# Fitting a minibinder to a DUF6969 protein

The binder covers a surface of helices and loops on a DUF6969 domain-containing protein from Hyphomicrobiales, where nonpolar side chains lie among acidic and polar ones. The binder has 63 residues and meets this surface with two helices and a loop.

Target sequence: MNSPVRDDPKIDFKSLPRSDLEAMQKAADDMIGVLEQAAQEEKHILIDVLSSTAPDAFTQWQHYPPGDVHDREKGALWFYHAHSEDPEARPWAEHGHFHLFVYTEHVQDGIEPIALPPEPDFELGGLCHLVAISFDQSGTPMRIFTVNRWVAMEWQYPAEEVIRLLDFFDLDNEEYALTSRWLVAALKLFRPQIEWSLRERDIEIARLREKDPEGFSEDEDIEVLSSFPFDLGGQIAAIEEALDA

Starting binder sequence: MTLYYKMAEAFLRAQLRALAAQGTDEEEAAEIAKRSATRLFNGSFPPEDLIDFDELYEYIKSQ

The two are predicted to dock like this:
Amino acid sequence: MNSPVRDDPKIDFKSLPRSDLEAMQKAADDMIGVLEQAAQEEKHILIDVLSSTAPDAFTQWQHYPPGDVHDREKGALWFYHAHSEDPEARPWAEHGHFHLFVYTEHVQDGIEPIALPPEPDFELGGLCHLVAISFDQSGTPMRIFTVNRWVAMEWQYPAEEVIRLLDFFDLDNEEYALTSRWLVAALKLFRPQIEWSLRERDIEIARLREKDPEGFSEDEDIEVLSSFPFDLGGQIAAIEEALDA
Amino acid sequence: MTLYYKMAEAFLRAQLRALAAQGTDEEEAAEIAKRSATRLFNGSFPPEDLIDFDELYEYIKSQ
């Protein structure tokens, strides 16, 4: 376990603007629609992604699908990474996780990055990591979490900019469209907890930077910076209760 | 019907269909899918509000 698991956020759903609650409710509807369509097509948002490679090409280091799923026009990208068997890589048991990104072209002018990859190409740009979503061996989501810069090879920006960037995660690709729609819906459904997690990430980054200002972002002993459980039932119930209040 | 129950049913149906498509034994698939649904939906509620995933599974099977 390379970093501590953060406490669950205590979101006061009744204090959220009604429009935020309605957007989360719509995201839940969208997720239901994805699951219904997946069942009709005899597909699964993760299992079909894992089946994208030849059986003898399966490795824990490979991105699924090969080449990632990206929409260059909308400026978003995701892939699934199957976890190594290192039990210290995560504070919980998992099969693997999705990594969700937007391209740095979405970053506002003048925003200073927290950490950059070595030898960044500012004309080409790169990827900004949003969150990861972990899954167990049955294909069931477990947690949403944030990571240190080295983990996703990202251009890392402050939490308030990454929160703004959440609105740009969208894909219109035909390949793995059900998975892309599920991921977009998940970001919208858990928006308050994701915002909390990104801010907790930056608190941890500030602590780590004080200890090792030049090395913290590349320290391979530091992987997960914040996380919360993927509590689908609790989330929907809290949203509905707040809308009825 | 609330979104909570609609999501739980949609999740259980999707999981069962995916496990069947992979060739998972029917009894094993039922156990996996019901356990997963219980974790996602019943872990956050008091006992009086719990979804009976055994009953929901039987309903789905009867369709």
């Amino acid at each position: 376990m390379n970093s501590p698991v953060r406490d669950d956020p205590k979101i006061d759903f009744k204090s959220l603007p009604r429009s935020d609650l309605e957007a989360m409710q719509k995201a839940a509807d969208d997720m239901i629609g994805v699951l219904e369509q997946a069942a009709q097509e005899e597909k699964h948002i993760l299992i079909d992604v894992l089946s994208s490679t030849a059986p003898d090409a399966f490795t824990q280091w490979q991105h699924y699908p090969p080449g990632d799923v990206h929409d260059r026009e909308k400026g978003a990208l995701w892939f699934y990474h199957a976890h190594s068997e290192d039990p210290e890589a995560r504070p919980w048991a998992e099969h693997g996780h999705f990594h969700l990104f937007v391209y740095t072209e979405h970053v506002q002018d003048g925003i200073e990055p927290i950490a950059l990859p070595p030898e960044p190409d500012f004309e080409l740009g790169g990827l900004c990591h949003l969150v990861a979503i972990s899954f167990d061996q049955s294909g069931t989501p477990m947690r949403i979490f944030t990571v240190n810069r080295w983990v996703a090879m990202e251009w890392q920006y402050p939490a308030e900019e990454v929160i703004r960037l959440l609105d740009f995660f969208d894909l219109d690709n035909e390949e793995y469209a059900l998975t892309s729609r599920w991921l977009v819906a998940a970001l919208k459904l858990f928006r308050p907890q994701i915002e909390w997690s990104l801010r907790e990430r930056d608190i941890e980054i500030a602590r780590l930077r004080e200890k090792d200002p030049e090395g913290f972002s590349e320290d391979e002993d530091i992987e997960v910076l914040s996380s919360f459980p993927f509590d689908l039932g609790g989330q929907i119930a809290a949203i509905e209760e707040a809308l009825d209040a | 019907m609330t979104l909570y129950y609609k999501m739980a049913e949609a999740f259980l149906r999707a999981q069962l269909r995916a496990l069947a498509a992979q060739g998972t034994d029917e009894e094993e698939a039922a156990e996996i899918a019901k356990r997963s649904a219980t974790r996602l939906f019943n872990g956050s509620f008091p006992p009086e509000d719990l979804i009976d995933f055994d009953e929901l599974y039987e309903y789905i099977k009867s369709q």

The binder's first helix lies along target Gln25 to Ile47. Its second helix meets the target loop around Thr140 and, with the following loop, the region around target Gly233. All structures and effects here come from computational prediction, not measurement. Each step is compared with the working design, the best one so far.

## The two helices

How do Leu40→Val and Phe41→Leu alter the interaction with the target? The predicted interaction is greatly diminished, and neither mutation is kept. In the second helix, Leu40 rests on target Thr140 and Pro141 and shares a backbone hydrogen bond with Gly233, while binder Phe41 covers target Leu232 and Gly233. With the smaller side chains the binder shifts: Val40 has no stable contact, and Leu41 only grazes target His95. Lost nonpolar bulk is a likely cause, though neither mutation can be singled out.

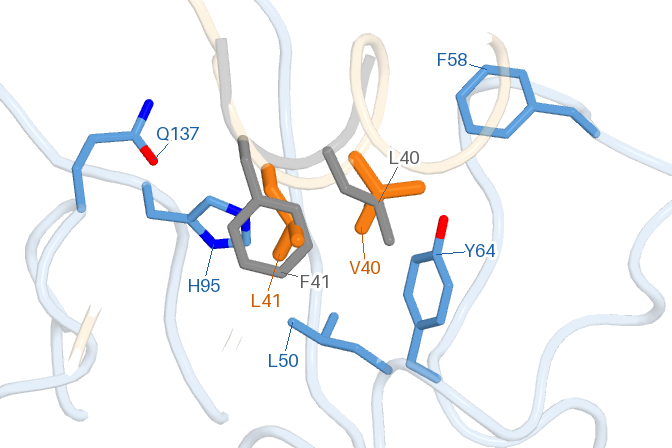
Leu40→Val and Phe41→Leu near target Phe58, Tyr64 and His95, with the old binder laid onto the new pose, old side chains gray, new ones orange and target residues blue. Dashes in these pictures mark polar contacts in a single prediction; the discussion ignores those that don't recur across predictions.

Does Arg17→Lys disrupt association with the target? No, association is predicted to improve, and Lys17 joins the working design. Both residues reach from the first helix to target Ala39, but lysine, though also positive, lacks arginine's salt bridge to target Glu42. The contacts do not explain the gain.

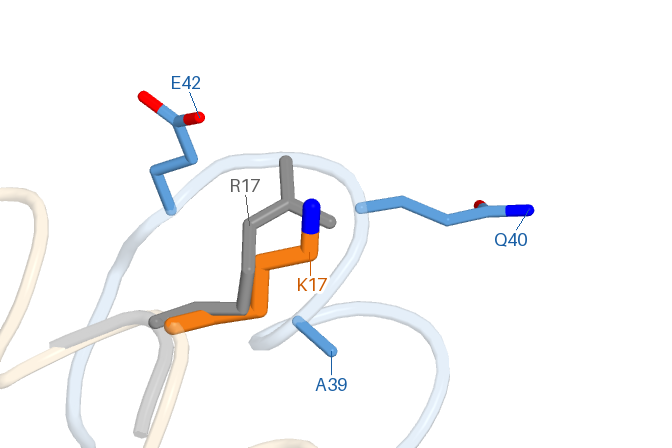
Arg17→Lys beside target Ala39, Gln40 and Glu42.

Does Arg35→Glu hurt or help binding? Neither, by prediction, so Arg35 stays. Neither side chain holds a target contact from this second-helix position, which probably explains why the charge reversal is tolerated.

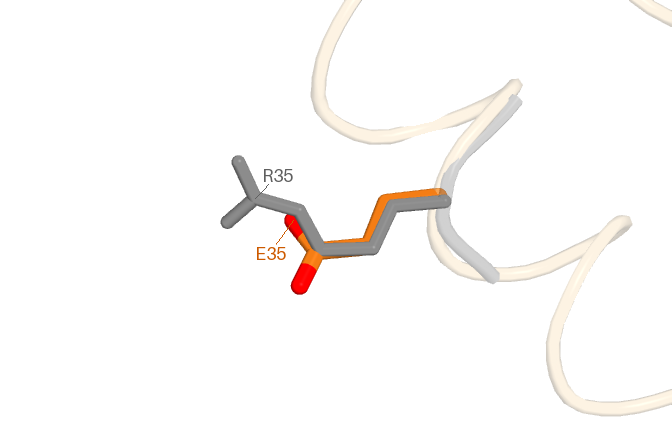
Arg35→Glu, with no target residue close enough to draw.

## The amino end, the helices and the loop

What do Leu3→Ile and Phe41→Arg do to the interaction? They sharply weaken it in the model, and both are dropped. Leu3, early in the first helix, nestles among target Gln25, Ala28, Ile32, Ile236 and Glu240. The variant cannot be placed reliably, so its contacts are unknown. Isoleucine branches closer to the backbone, and arginine brings charge to a nonpolar contact; either could be responsible.

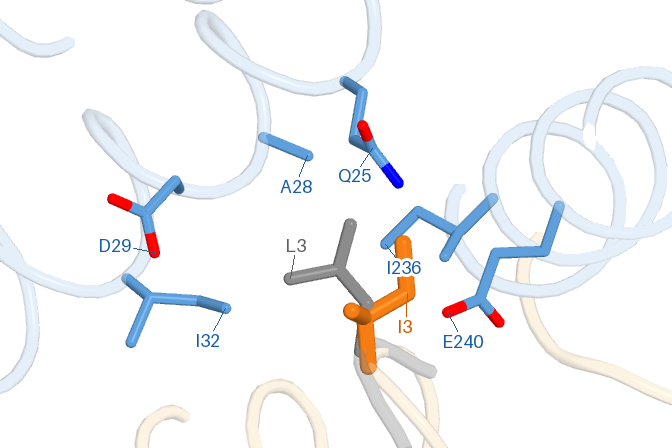
Leu3→Ile laid onto the earlier pose, among target Gln25, Ala28, Ile32, Ile236 and Glu240.

Is association disrupted by Gly43→Pro? No, computed association is about the same, and Gly43 stays. This loop glycine has no lasting target contact, and proline merely brushes target Asp231. The loop appears to accept a stiffer residue without profiting from it.

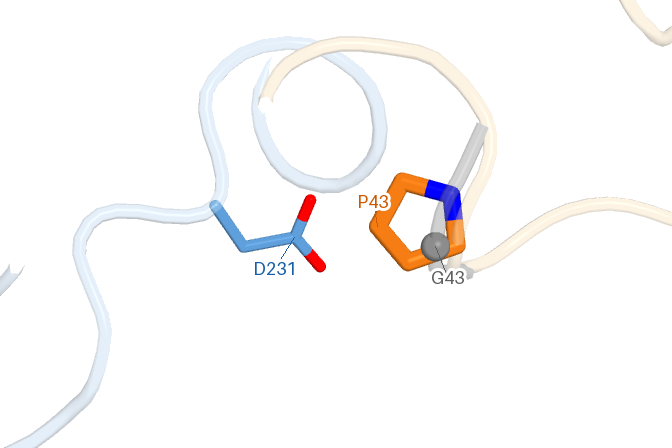
Gly43→Pro next to target Asp231.

Do Leu3→Phe and Ala14→Glu help or hurt? They hurt predicted binding badly and are set aside. Binder Ala14 originally touches target Leu35 from the first helix, but the variant has no dependable pose to compare. A rigid ring might crowd the site of Leu3, and glutamate might sit poorly against nonpolar target Leu35.

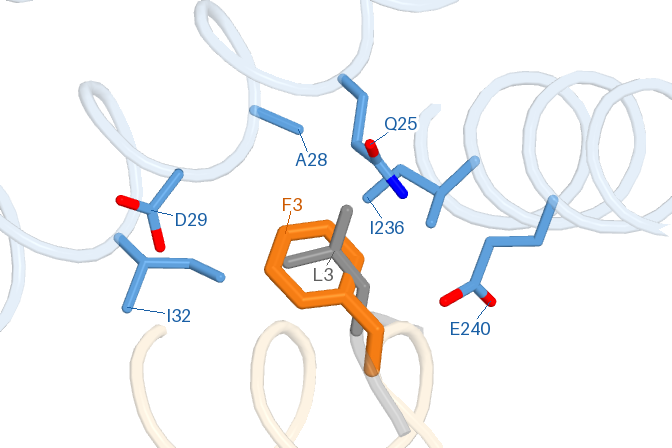
Leu3→Phe laid onto the earlier pose, near target Gln25, Ala28, Ile32 and Ile236.

How does the interaction respond to Arg39→Ile and Phe45→Tyr? It is predicted to be essentially unaltered, so the pair is not adopted. In the second helix, Ile39 gives up arginine's salt bridge to target Asp136 and its hydrogen bond to the Pro141 backbone. In the loop, Tyr45 keeps the ring's contacts with target Gly233 and Ala237 and adds a hydrogen bond to Glu240. Some first-helix packing also disappears. Gains and losses may cancel, or these contacts may matter little.

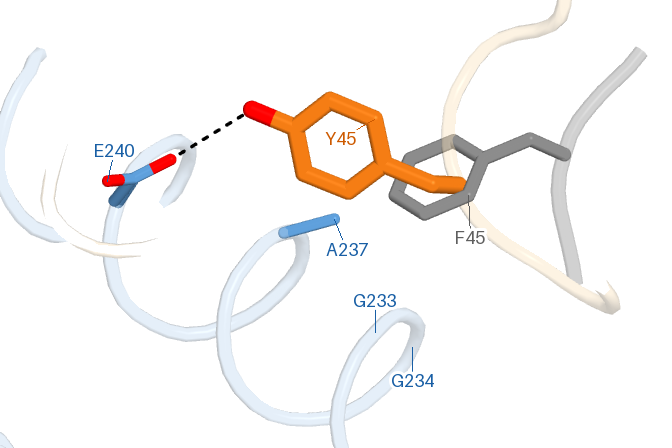
Phe45→Tyr beside target Gly233, Gly234, Ala237 and Glu240.

Do Phe41→Arg and Ser44→Met disrupt association? Yes, severely in the prediction, and the working design stands. Arg41 loses the ring's hold on target Leu232 and Gly233, while Met44 trades serine's hydrogen bond to target Asp231 for contact with Gly234. Binder Leu3 and Ala14 lose contacts too. Both variants carrying Arg41 fare poorly, which suggests that charge is unwelcome here, although each has another mutation.

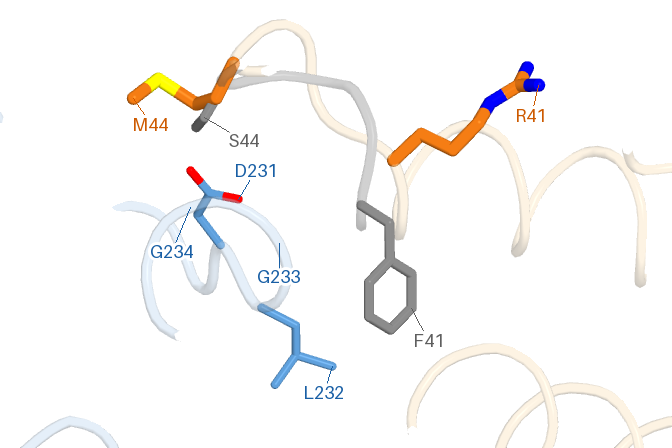
Phe41→Arg and Ser44→Met along target Asp231 to Gly234.

Does Leu3→Ala hurt or help? It greatly hurts modelled binding, so Leu3 remains. Alanine preserves the backbone hydrogen bond to target Glu240 but loses all of leucine's packing, including that on target Ile32 and Ile236. Binder Arg39 also loses its bond to target Pro141. This step isolates position 3, where a methyl group seems too small to fill the space.

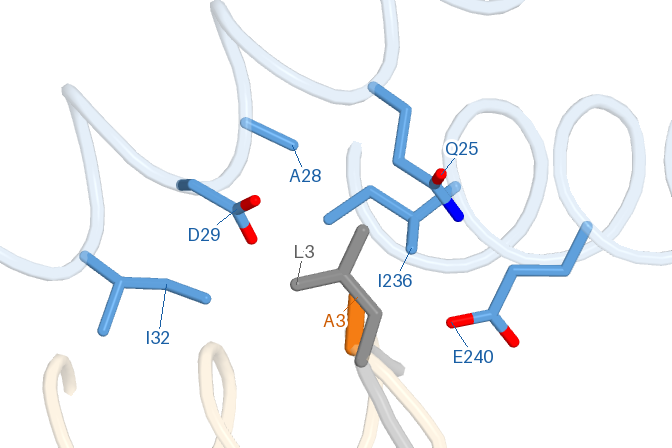
Leu3→Ala among target Gln25, Ala28, Ile32, Ile236 and Glu240.

## Beside the target's loops

How do Ser36→Tyr and Leu40→Tyr change the interaction? The computed interaction is far weaker, and neither is retained. In the working design, Ser36 hydrogen-bonds to target Ser138 and Thr140, and binder Leu40 fits against target Thr140, Pro141 and Leu232. No trustworthy pose emerges for the variant. Two large rings may not fit where the chains approach so closely.

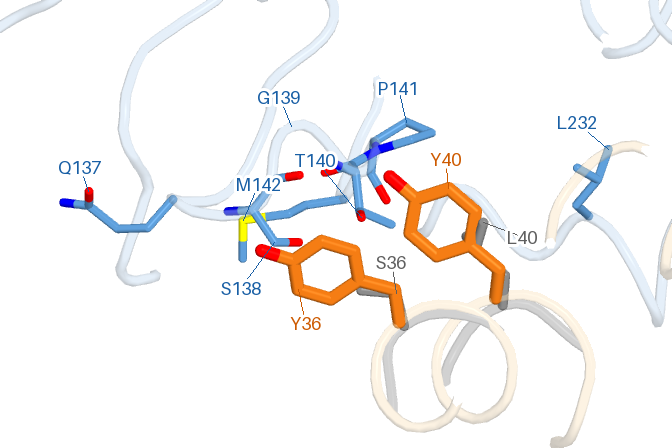
Ser36→Tyr and Leu40→Tyr laid onto the earlier pose, near target Ser138, Thr140, Pro141 and Leu232.

Does Ala14→Gln interfere with association? No, predicted association hardly moves, and the working design is unchanged. Glutamine keeps alanine's contact with target Leu35, reaches Ala38 and His44, and hydrogen-bonds to the Lys43 backbone. There is room for a longer side chain, but extra contacts need not bring a gain.

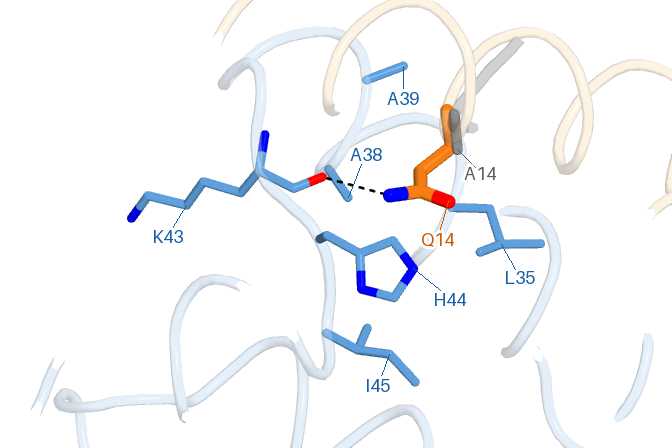
Ala14→Gln near target Leu35, Ala38, Lys43 and His44.

Is binding helped or hurt by Met1→Val and Leu40→Ala? It is predicted to suffer greatly, and both are discarded. At the binder's tip, Val1 gains a backbone hydrogen bond to target Glu240 where methionine has no stable contact. Ala40 keeps the backbone bonds to target Leu232 and Gly233 but loses leucine's packing, and binder Ser36 and Arg39 lose bonds to target Ser138 and Pro141, respectively. The gap at position 40 is the likelier cause, though it is not tested alone.

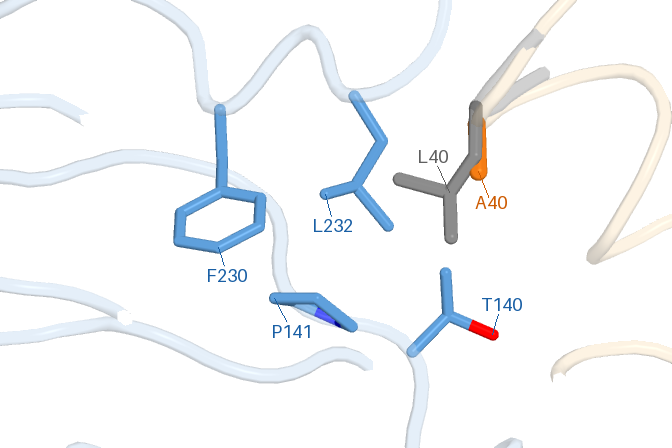
Leu40→Ala facing target Thr140, Pro141, Phe230 and Leu232.

## Along the target's helices

What effect do Leu3→His and Ala14→Val have on the interaction? It is diminished in the model, so neither carries forward. His3 hydrogen-bonds to target Asp29 and Glu240 but leaves Ala28 and Ile236. Binder Val14 touches target Ala38 and Ala39 instead of Leu35. The new polar bonds may not repay the nonpolar contacts lost at either position.

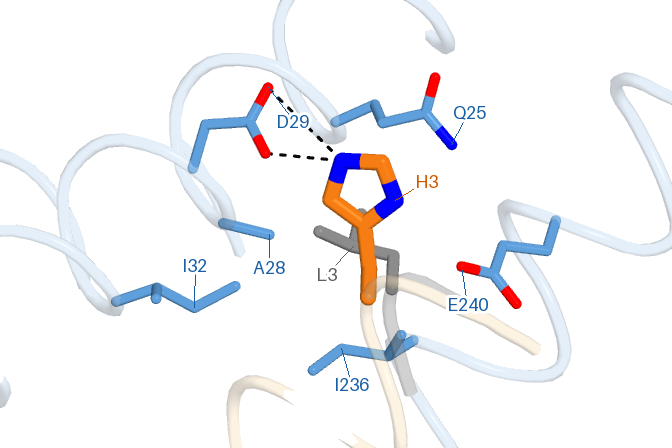
Leu3→His among target Gln25, Asp29, Ile32 and Glu240.

Does Phe41→Tyr disrupt association? No, expected association is much the same, and Phe41 stays. Tyrosine covers target Leu232 and Gly233 as phenylalanine does, suggesting that the ring does the work and the hydroxyl is tolerated. Elsewhere, binder Thr2 and Tyr4 gain contacts while Leu3 loses some.

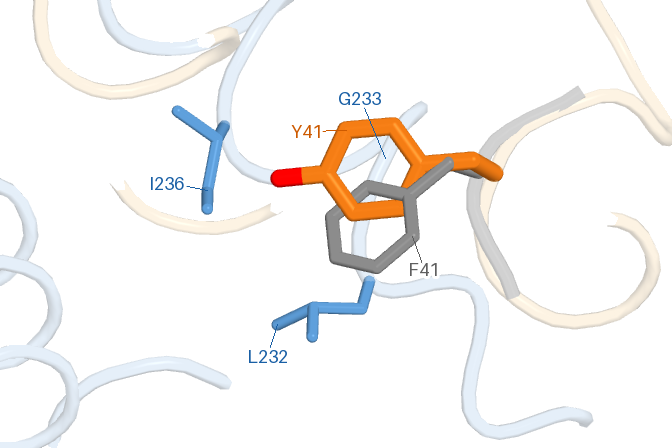
Phe41→Tyr beside target Leu232, Gly233 and Ile236.

Do Ala14→Gln and Phe45→Ile hurt or help? They help predicted binding, and both enter the working design. Gln14 keeps target Leu35, adds Ala38 and Ala39, and bonds to the Lys43 backbone. Binder Ile45 only skims target Gly233, Gly234 and Ala237, where phenylalanine sits more snugly, and binder Phe11 and Ser36 lose contacts with target Thr140 and Ser138, respectively. Since Gln14 alone changes little, Ile45 appears to contribute, by itself or in combination, but the contacts do not show how.

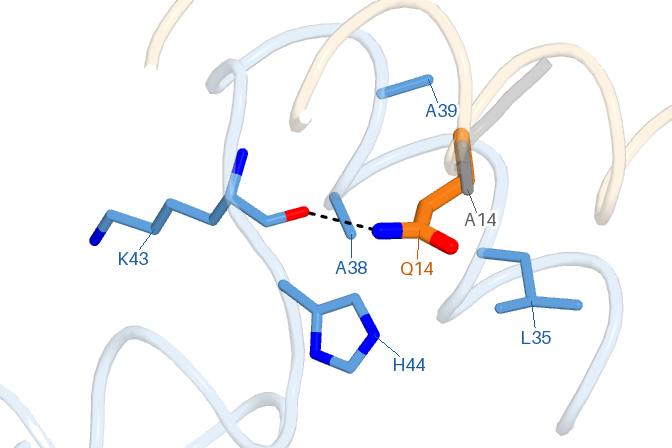
Ala14→Gln beside target Leu35, Ala38, Ala39 and Lys43.

## The whole interface

The best design carries Ala14→Gln, Arg17→Lys and Phe45→Ile. It is predicted to bind far better than the start, with a confidently modelled interface.

Final binder sequence: MTLYYKMAEAFLRQQLKALAAQGTDEEEAAEIAKRSATRLFNGSIPPEDLIDFDELYEYIKSQ

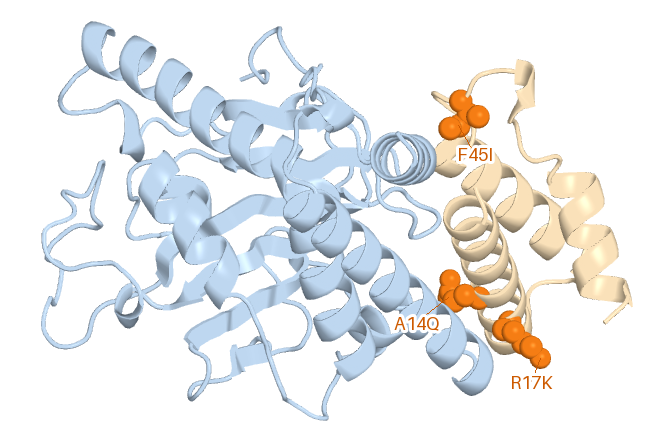
The final complex, with the target pale blue, the binder pale orange and the side chains that differ from the start as orange spheres.

The predictions favor substantial nonpolar side chains at the heart of the interface. The clearest case is binder Leu3, against target Ile32 and Ile236, which the unvaried binder Met7 also touches. Mostly paired mutations suggest keeping leucine at 40, against target Thr140 and Pro141, and an aromatic ring at 41, over target Leu232 and Gly233.

Around these positions, the predictions favor lysine at 17 and glutamine at 14 together with isoleucine at 45, while positions 35 and 43 tolerate the changes tried. They argue against shrinking Leu3 and, less directly, against resizing Leu40, crowding Ser36, placing charge at 14 or 41, or trading close nonpolar packing for hydrogen bonds.